# Shaping a minibinder for a bacterial substrate-binding protein

The target was a transporter substrate-binding domain-containing protein from Pseudomonadota, possibly represented here by a single domain. The site combined a loop and adjoining helix with neighboring strands and a second helical patch. All structures and binding effects described here were computed, not measured.

Target sequence: MKKASSVLGSLLLCLACHAQQTTYTLEYATGNPPFTMTENGKPVGVAITVVATLFEKAKLAYTLQEVPLARGMAEAKVKEMTCAFPVQRAQFIEADYQWISPIFVTDSGFFVHPQSKERFIALADARKRKIGALRGSGDAEYLKAFGYDVDEANTPEQSLEKLLNKRIDVWATDVLSARYFVQKAGGKDRTPVSALTFRRSLGSLACNTKMPSADVAKLQSTLDTMIADGTLDKLTSGTH

Starting binder sequence: MSFEFEDDEELKEFLKKLIGVLSEENDDVELIVKKTPSSIAIYKKKNKKKPFAIFQRYKNKYILEAEHDEEFLSKLL

Here is the predicted structure of the unmutated complex.
């Protein structure tokens, strides 16, 4: 009687165990070009590309879901297998999440109406201005923490339309987002103008505090490799 | 406000400057430093939940994230 059948059965059982890996829910900010958006039912944008590449290289299973930025951040605080992106890493939320950072680096700036000649030397020059920013963004929270008058909108495009209609004096956003809308402007009279650059912005994954620390460490190590070998720069170079 | 440091020596010089500025205000200052391979978070002992500053490692540099008024930060620049 041939004893060869028992060894093959043990090998197949080990392969079945691999199929039970955890699937992360990655919640990307709605209407946030060039970073995250949905086109024809498909997640697109530079941050989508970076995060998908990151999880695939780390061999971690994931799904992508579109939500408003502030909702994604709130859900990542309470859902153990959930990350939100892109979230600006900042002091006031440092303890609320486990961070994989940076998935991109940009600058935050003040932008004014195209007919305005106003320019600022420092943040204090805008103290009496009404400043539009994305609800839940690091820019909105930074400016509120220093006592500025912040008009929060649910999308960057809503803040831009308020600026163009003179409902706000200043639009606080990152320079890549502003550049995207410059490319989409219907003419010079609708193109916001840079008036100050005031901080670096660290685009990040904000993950639940109960996410396995081994997976967080693996994702951060994978991201560090992508930064060091130029992969991140290659994936982000098309944001013009 | 964000800053860039090119190496650890620039970070150390910044920390010395920070302690000097805080001591001139006649406050008792104790700092807690939490270091990981990719970041350094600095806390004041009075507020262990919210860091005073975060230094994020990026391309052999540190990018500073700090939440302080512009007058205070200007003394560090």
């Amino acid at each position: 009687m041939k004893k060869a059948s028992s060894v093959l059965g043990s090998l197949l059982l080990c392969l079945a165990c691999h199929a039970q890996q955890t699937t992360y829910t990655l919640e990307y900010a709605t209407g946030n070009p060039p970073f995250t958006m949905t086109e024809n039912g498909k997640p697109v944008g530079v941050a989508i590309t970076v995060v998908a590449t990151l999880f695939e290289k780390a061999k971690l299973a994931y799904t992508l879901q579109e939500v408003p930025l502030a909702r994604g951040m709130a859900e990542a605080k309470v859902k153990e297998m959930t990350c939100a992106f892109p979230v600006q890493r900042a002091q006031f939320i440092e303890a609320d999440y486990q961070w994989i950072s940076p998935i991109f680096v940009t600058d935050s700036g003040f932008f004014v109406h195209p007919q305005s000649k106003e320019r600022f030397i420092a943040l204090a020059d805008a103290r009496k201005r009404k400043i539009g920013a994305l609800r839940g963004s690091g820019d909105a929270e930074y400016l509120k923490a220093f006592g500025y008058d912040v008009d929060e909108a649910n999308t960057p495009e809503q803040s831009l339309e308020k600026l163009l209609n003179k409902r706000i004096d200043v639009w606080a956003t990152d320079v890549l987002s502003a550049r995207y809308f410059v490319q989409k402007a219907g003419g010079k009279d609708r193109t916001p103008v840079s008036a100050l650059t005031f901080r670096r912005s660290l685009g990040s994954l904000a993950c639940n505090t109960k996410m396995p620390s081994a997976d967080v460490a693996k994702l951060q190590s994978t991201l560090d490799t992508m930064i060091a070998d130029g992969t991140l720069d290659k994936l982000t170079s098309g944001t013009h | 406000m964000s800053f860039e440091f090119e190496d650890d020596e620039e970070l150390k010089e910044f920390l010395k400057k920070l302690i000097g500025v805080l001591s001139e205000e006649n406050d008792d200052v104790e700092l807690i430093v939490k270091k990981t391979p990719s970041s350094i978070a600095i806390y004041k002992k009075k507020n262990k939940k919210k860091p005073f500053a975060i230094f994020q490692r990026y391309k052999n540099k540190y990018i500073l994230e700090a939440e302080h008024d512009e007058e205070f930060l200007s003394k560090l620049l």

The binder had 77 residues, so any higher residue number belongs to the target. Each variant was built from the current lead, the best design so far, and compared with it.

## The first strand and the flanking loops

M1→S/P51→S/K59→A/D69→F left predicted affinity about unchanged. In the binder's loops, S51 kept a backbone hydrogen bond to target Q91 but lacked proline's packing against Q91 and E94, and A59 gave up a salt bridge to D233. The backbone bond from M1 to target Y142 also disappeared, while binder Y43 gained contact with A95. The starting design remained the current lead.

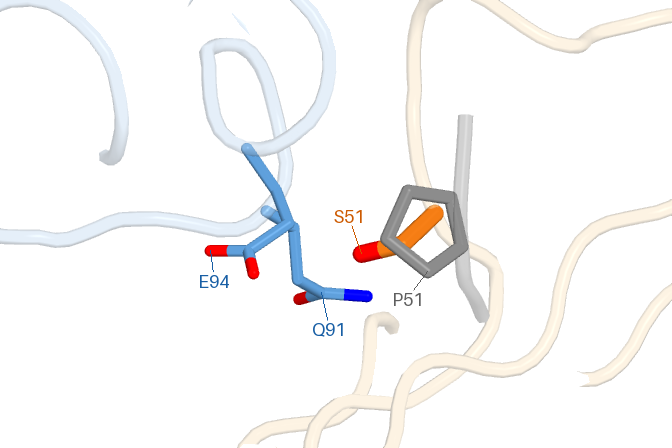
P51→S beside target Q91 and E94, with the old side chain gray, the new one orange and target residues blue. Here and below, any dashes link polar atoms that lie close in one sampled model; the discussion ignores those that don't recur across predictions.

S2→E ranked better and was carried forward. On the binder's first strand, glutamate kept serine's hydrogen bond to the backbone of target R200. Its negative charge plausibly suited that arginine, and later models showed a salt bridge between them. Elsewhere, Y43 gained packing on A95, while the K59–D233 salt bridge and E67's backbone bond to Q91 were lost.

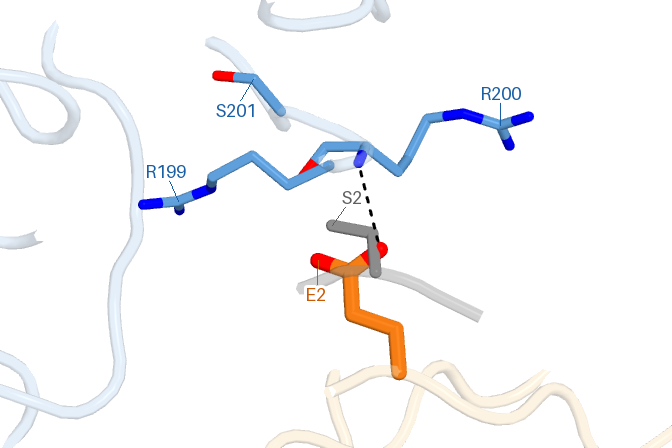
S2→E near target R199, R200 and S201.

## The central strands and their partners

With K16→E/P37→R/A41→S/I54→L, predicted affinity increased, and all four edits were kept. The binder's loop residue P37 had touched target Q220; arginine also reached S221 and formed a salt bridge with D224. On the fourth strand, L54 added A90 to isoleucine's contacts with Q91 and E94. Either edit could have contributed, whereas positions 16 and 41 made no consistent contact.

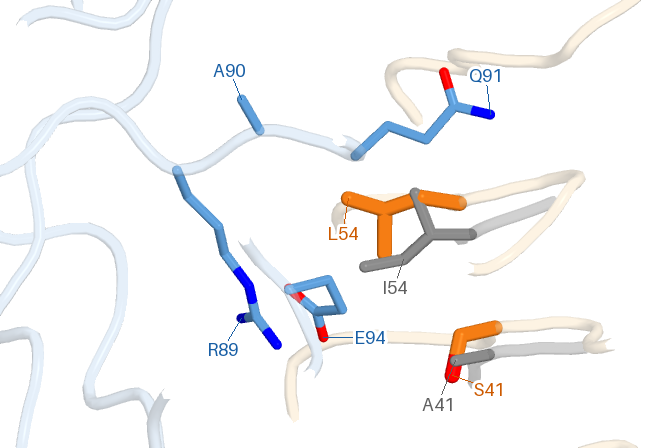
I54→L and A41→S with target R89, A90, Q91 and E94.

F52→L/K59→A/I63→L was superior by the score and became the current lead. Binder L52 preserved the backbone bond to target Q91. A59 surrendered the salt bridge to D233, which had re-formed in the preceding design, and L63 on the fifth strand kept contact with R200 but not L202. Binder E65 also lost its salt bridge to R199. These losses did not explain the improvement.

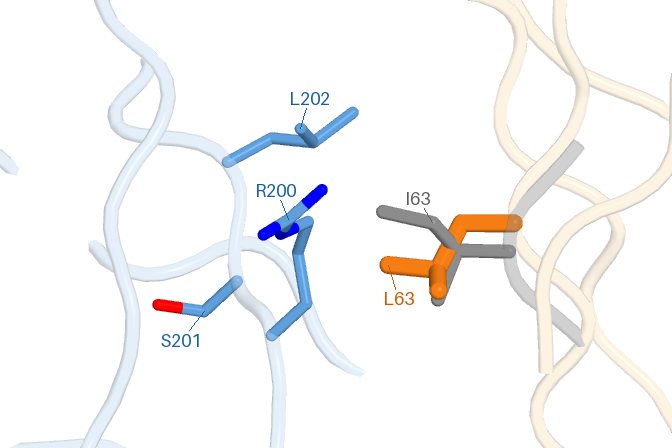
I63→L beside target R200, S201 and L202.

L54→Y/Y58→W/E65→S ranked far worse and was discarded. Binder L54 had rested against target A90, Q91 and E94, Y58 against P102, V105 and L202, and E65 had hydrogen-bonded to the Q91 backbone. The variant could not be placed reliably on the target, so crowding by the larger rings and loss of the glutamate's bond remained only possible causes.

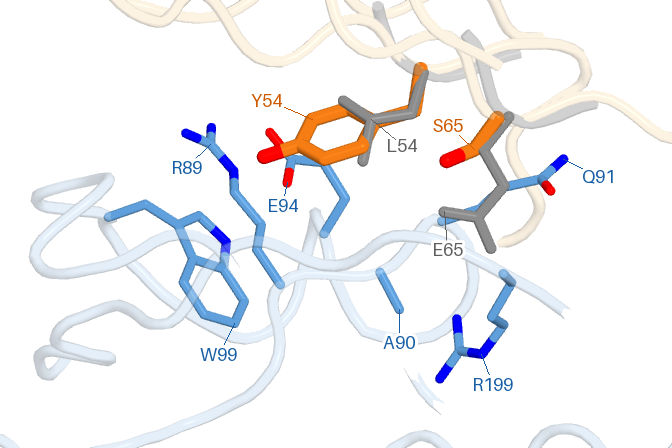
L54→Y and E65→S laid onto the earlier pose, near target R89, A90, Q91, E94 and R199.

A53→L/L54→Q/Q56→N, all on the fourth strand, was expected to hurt greatly and was not kept. Position 53 still only grazed the target. Q54 gained a hydrogen bond to target E94 but lost A90, and the shorter N56 still bonded to R89 but no longer reached L202. The new polar contact may have been poor compensation for the lost packing.

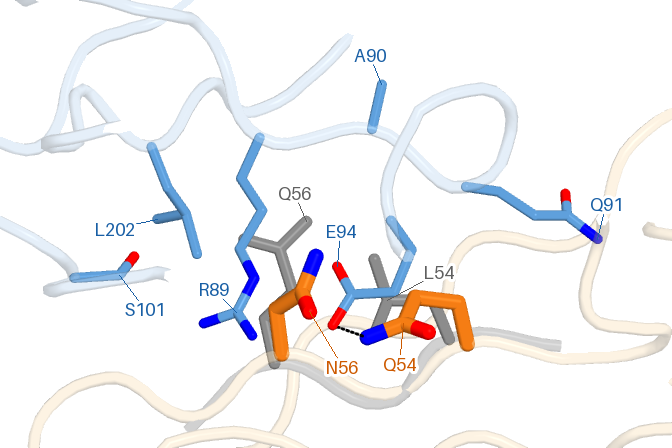
L54→Q and Q56→N among target R89, A90, Q91, E94 and L202.

Predicted affinity decreased sharply with K50→Y/E65→K/E67→V, so the current lead stood. Binder Y50 gained packing against target F92, and position 67 remained marginal. K65, however, lost glutamate's contacts with A90 and Q91 and brought a positive charge close to R199, a likely source of repulsion.

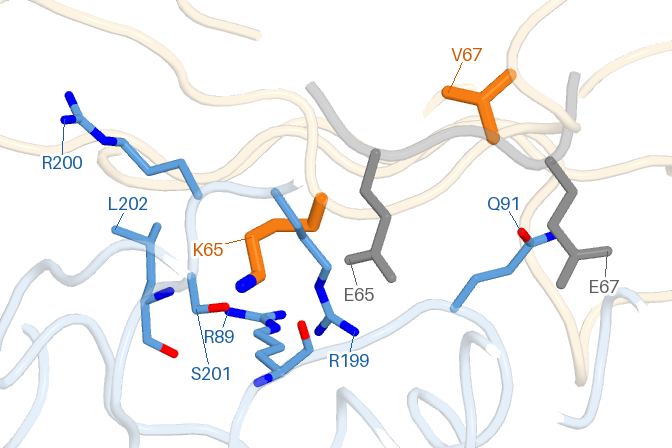
E65→K and E67→V near target R89, Q91, R199 and R200, with the old binder laid onto the new pose.

The single edit E65→I was far inferior by the score and was dropped. Isoleucine packed against target R89 instead of A90 and Q91, and its side chain could not hydrogen-bond to the Q91 backbone. Binder Q56 also lost its bond to the R89 backbone, and Y58 its contact with L202. This isolated edit suggested that the glutamate helped seat the surrounding strands.

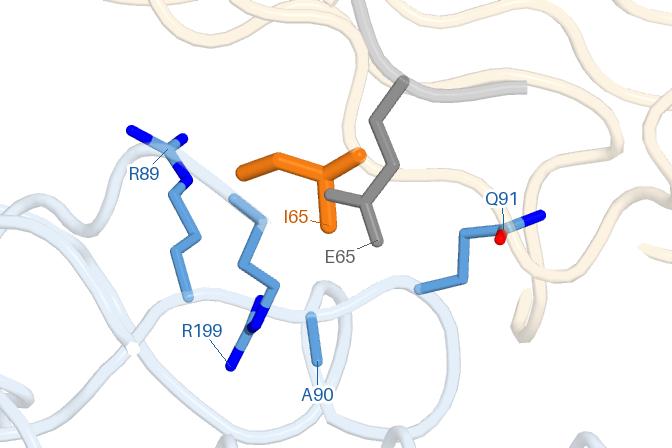
E65→I beside target R89, A90, Q91 and R199.

E2→S/R37→I/L54→M/E65→A also ranked far worse and was set aside. It removed the binder side chains that formed salt bridges with target R200 and D224, and replaced both L54 and E65 beside Q91. No dependable binding arrangement emerged, and the edits' individual effects could not be separated.

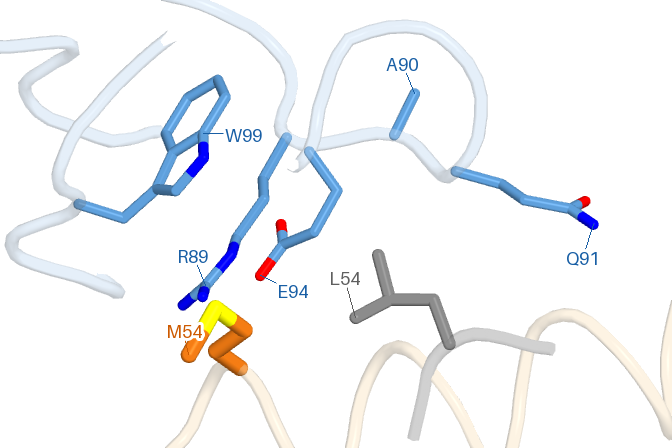
L54→M laid onto the earlier pose, near target R89, A90, Q91, E94 and W99.

## Around the Q91 loop and the acidic helical patch

P51→S alone caused a large decrease in predicted affinity and was rejected. The binder's proline had packed against target Q91 and E94 while bonding to Q91 through its backbone; with serine, the binder's position became uncertain. Proline's rigid ring may have held this loop in shape. The first variant had tolerated the same edit, however, so its cost apparently depended on the rest of the sequence.

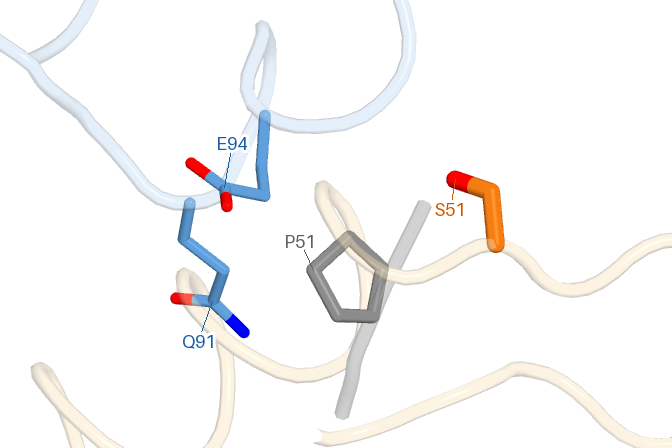
P51→S laid onto the earlier pose, beside target Q91 and E94.

E9→K/L54→W/A59→R ranked much worse, leaving the current lead in place. Binder position 9 stayed out of steady contact, and R59 packed on target I227. W54 contacted R89 instead of E94, the binder shifted, and R37 lost Q220, S221 and D224. The bulky tryptophan may have forced that movement.

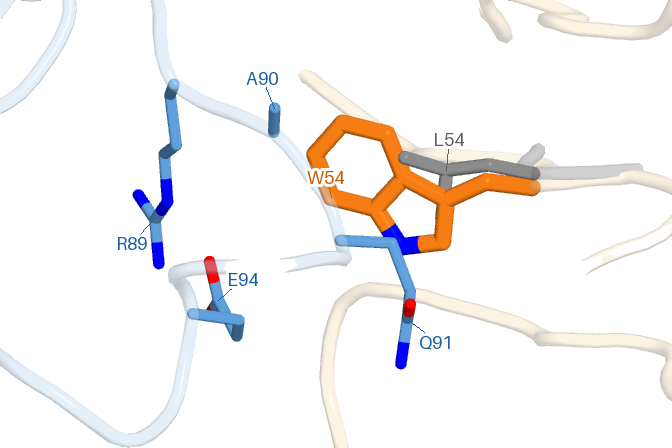
L54→W with target R89, A90, Q91 and E94, with the old binder laid onto the new pose.

L52→I/R57→L/A59→V was expected to hurt substantially and was not adopted. Binder I52 kept the backbone bond to target Q91, and V59, like alanine, only brushed I227. The clearest loss was on the fourth strand, where uncharged L57 could not replace arginine's salt bridge to D224.

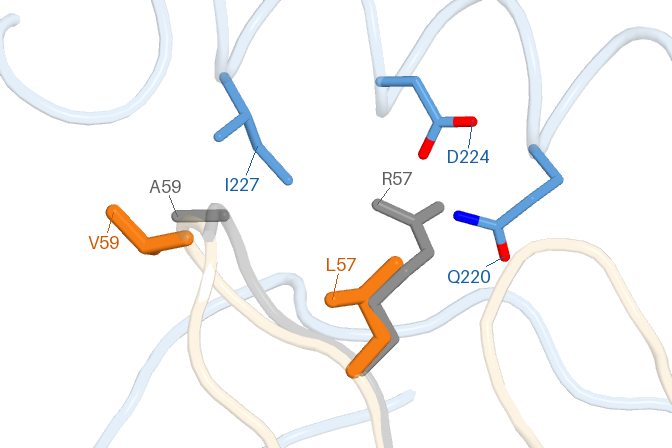
R57→L and A59→V near target Q220, D224 and I227.

Predicted affinity increased with F3→V/K46→D/A59→R, which became the current lead. Binder positions 3 and 46 had no steady target contact before or after. R59 packed its long side chain on target I227 and formed a salt bridge with D233, making it the likeliest contributor. That bridge had been absent when the same edit accompanied W54 in the shifted binder.

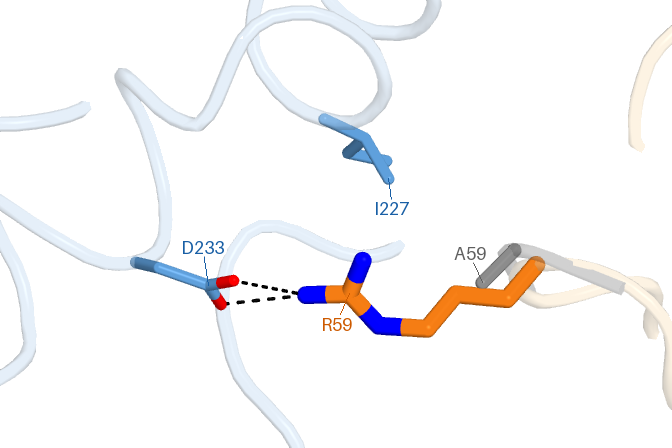
A59→R beside target I227 and D233.

## The third strand and the periphery

L15→V/S39→A/K48→N ranked about the same and was not carried forward. On the binder's third strand, alanine removed serine's hydrogen bond to target R89. Position 15 lacked steady contact, and position 48 still only skimmed A95.

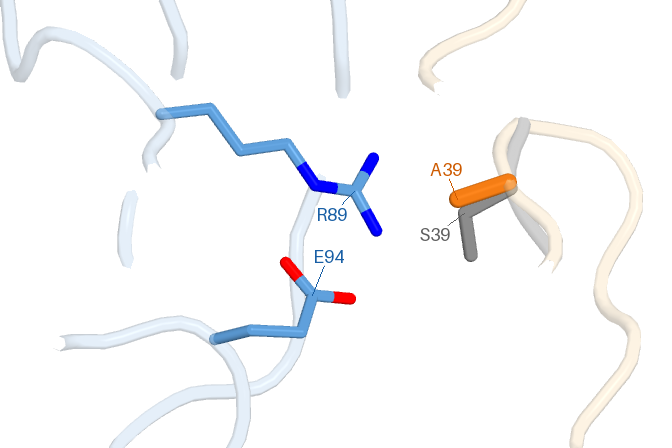
S39→A near target R89 and E94.

E6→K/S39→A/N60→G likewise made little difference to predicted affinity, and the current lead was retained. Binder positions 6 and 60 made no lasting contact. The bond to target R89 again disappeared, suggesting that it was dispensable. The R57–D224 salt bridge vanished too, so its loss alone might not explain the poor ranking of the L57 variant.

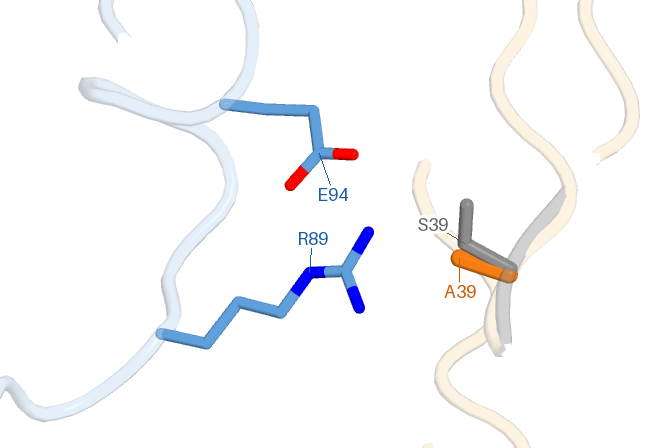
S39→A with target R89 and E94.

## What this target wants from a binder

The best design overall came from F3→V/K46→D/A59→R. It also carried the earlier edits S2→E/K16→E/P37→R/A41→S/F52→L/I54→L/I63→L, ranked far better than the start, and had a confidently predicted interface.

Final binder sequence: MEVEFEDDEELKEFLEKLIGVLSEENDDVELIVKKTRSSISIYKKDNKKKPLALFQRYRNKYLLEAEHDEEFLSKLL

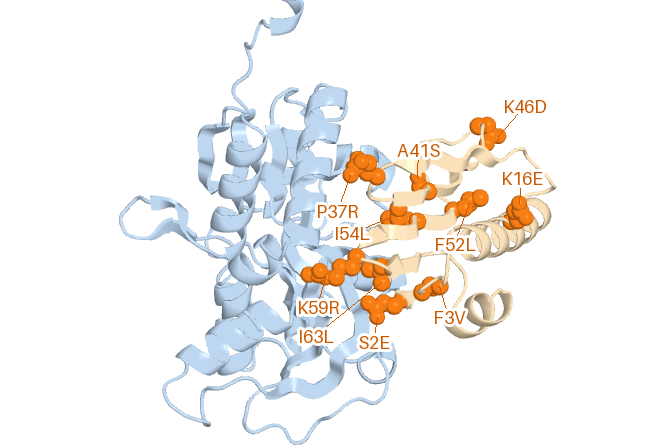
The final complex, with the target pale blue, the binder pale orange and side chains that differ from the start as orange spheres.

The predictions favored a close fit around target Q91, with proline at binder position 51, backbone hydrogen bonds from 51 and 52, leucine at 54 and glutamate at 65. Single edits supported P51 and E65 in the later design. Every variant replacing E65 or L54 ranked far worse, although L54 was never changed alone. Beside this cluster, binder Q56 spanned target R89 and L202, and Y58 covered the nonpolar P102, V105 and L202.

Around that center, the predictions favored complementary charges: glutamate at binder position 2 for target R200, arginines at 37 and, less certainly, 57 for D224, and arginine at 59 for I227 and D233. They argued against large rings or glutamine at 54, a positive charge near R199, and any side chain at 65 unable to reach and hydrogen-bond to the Q91 backbone.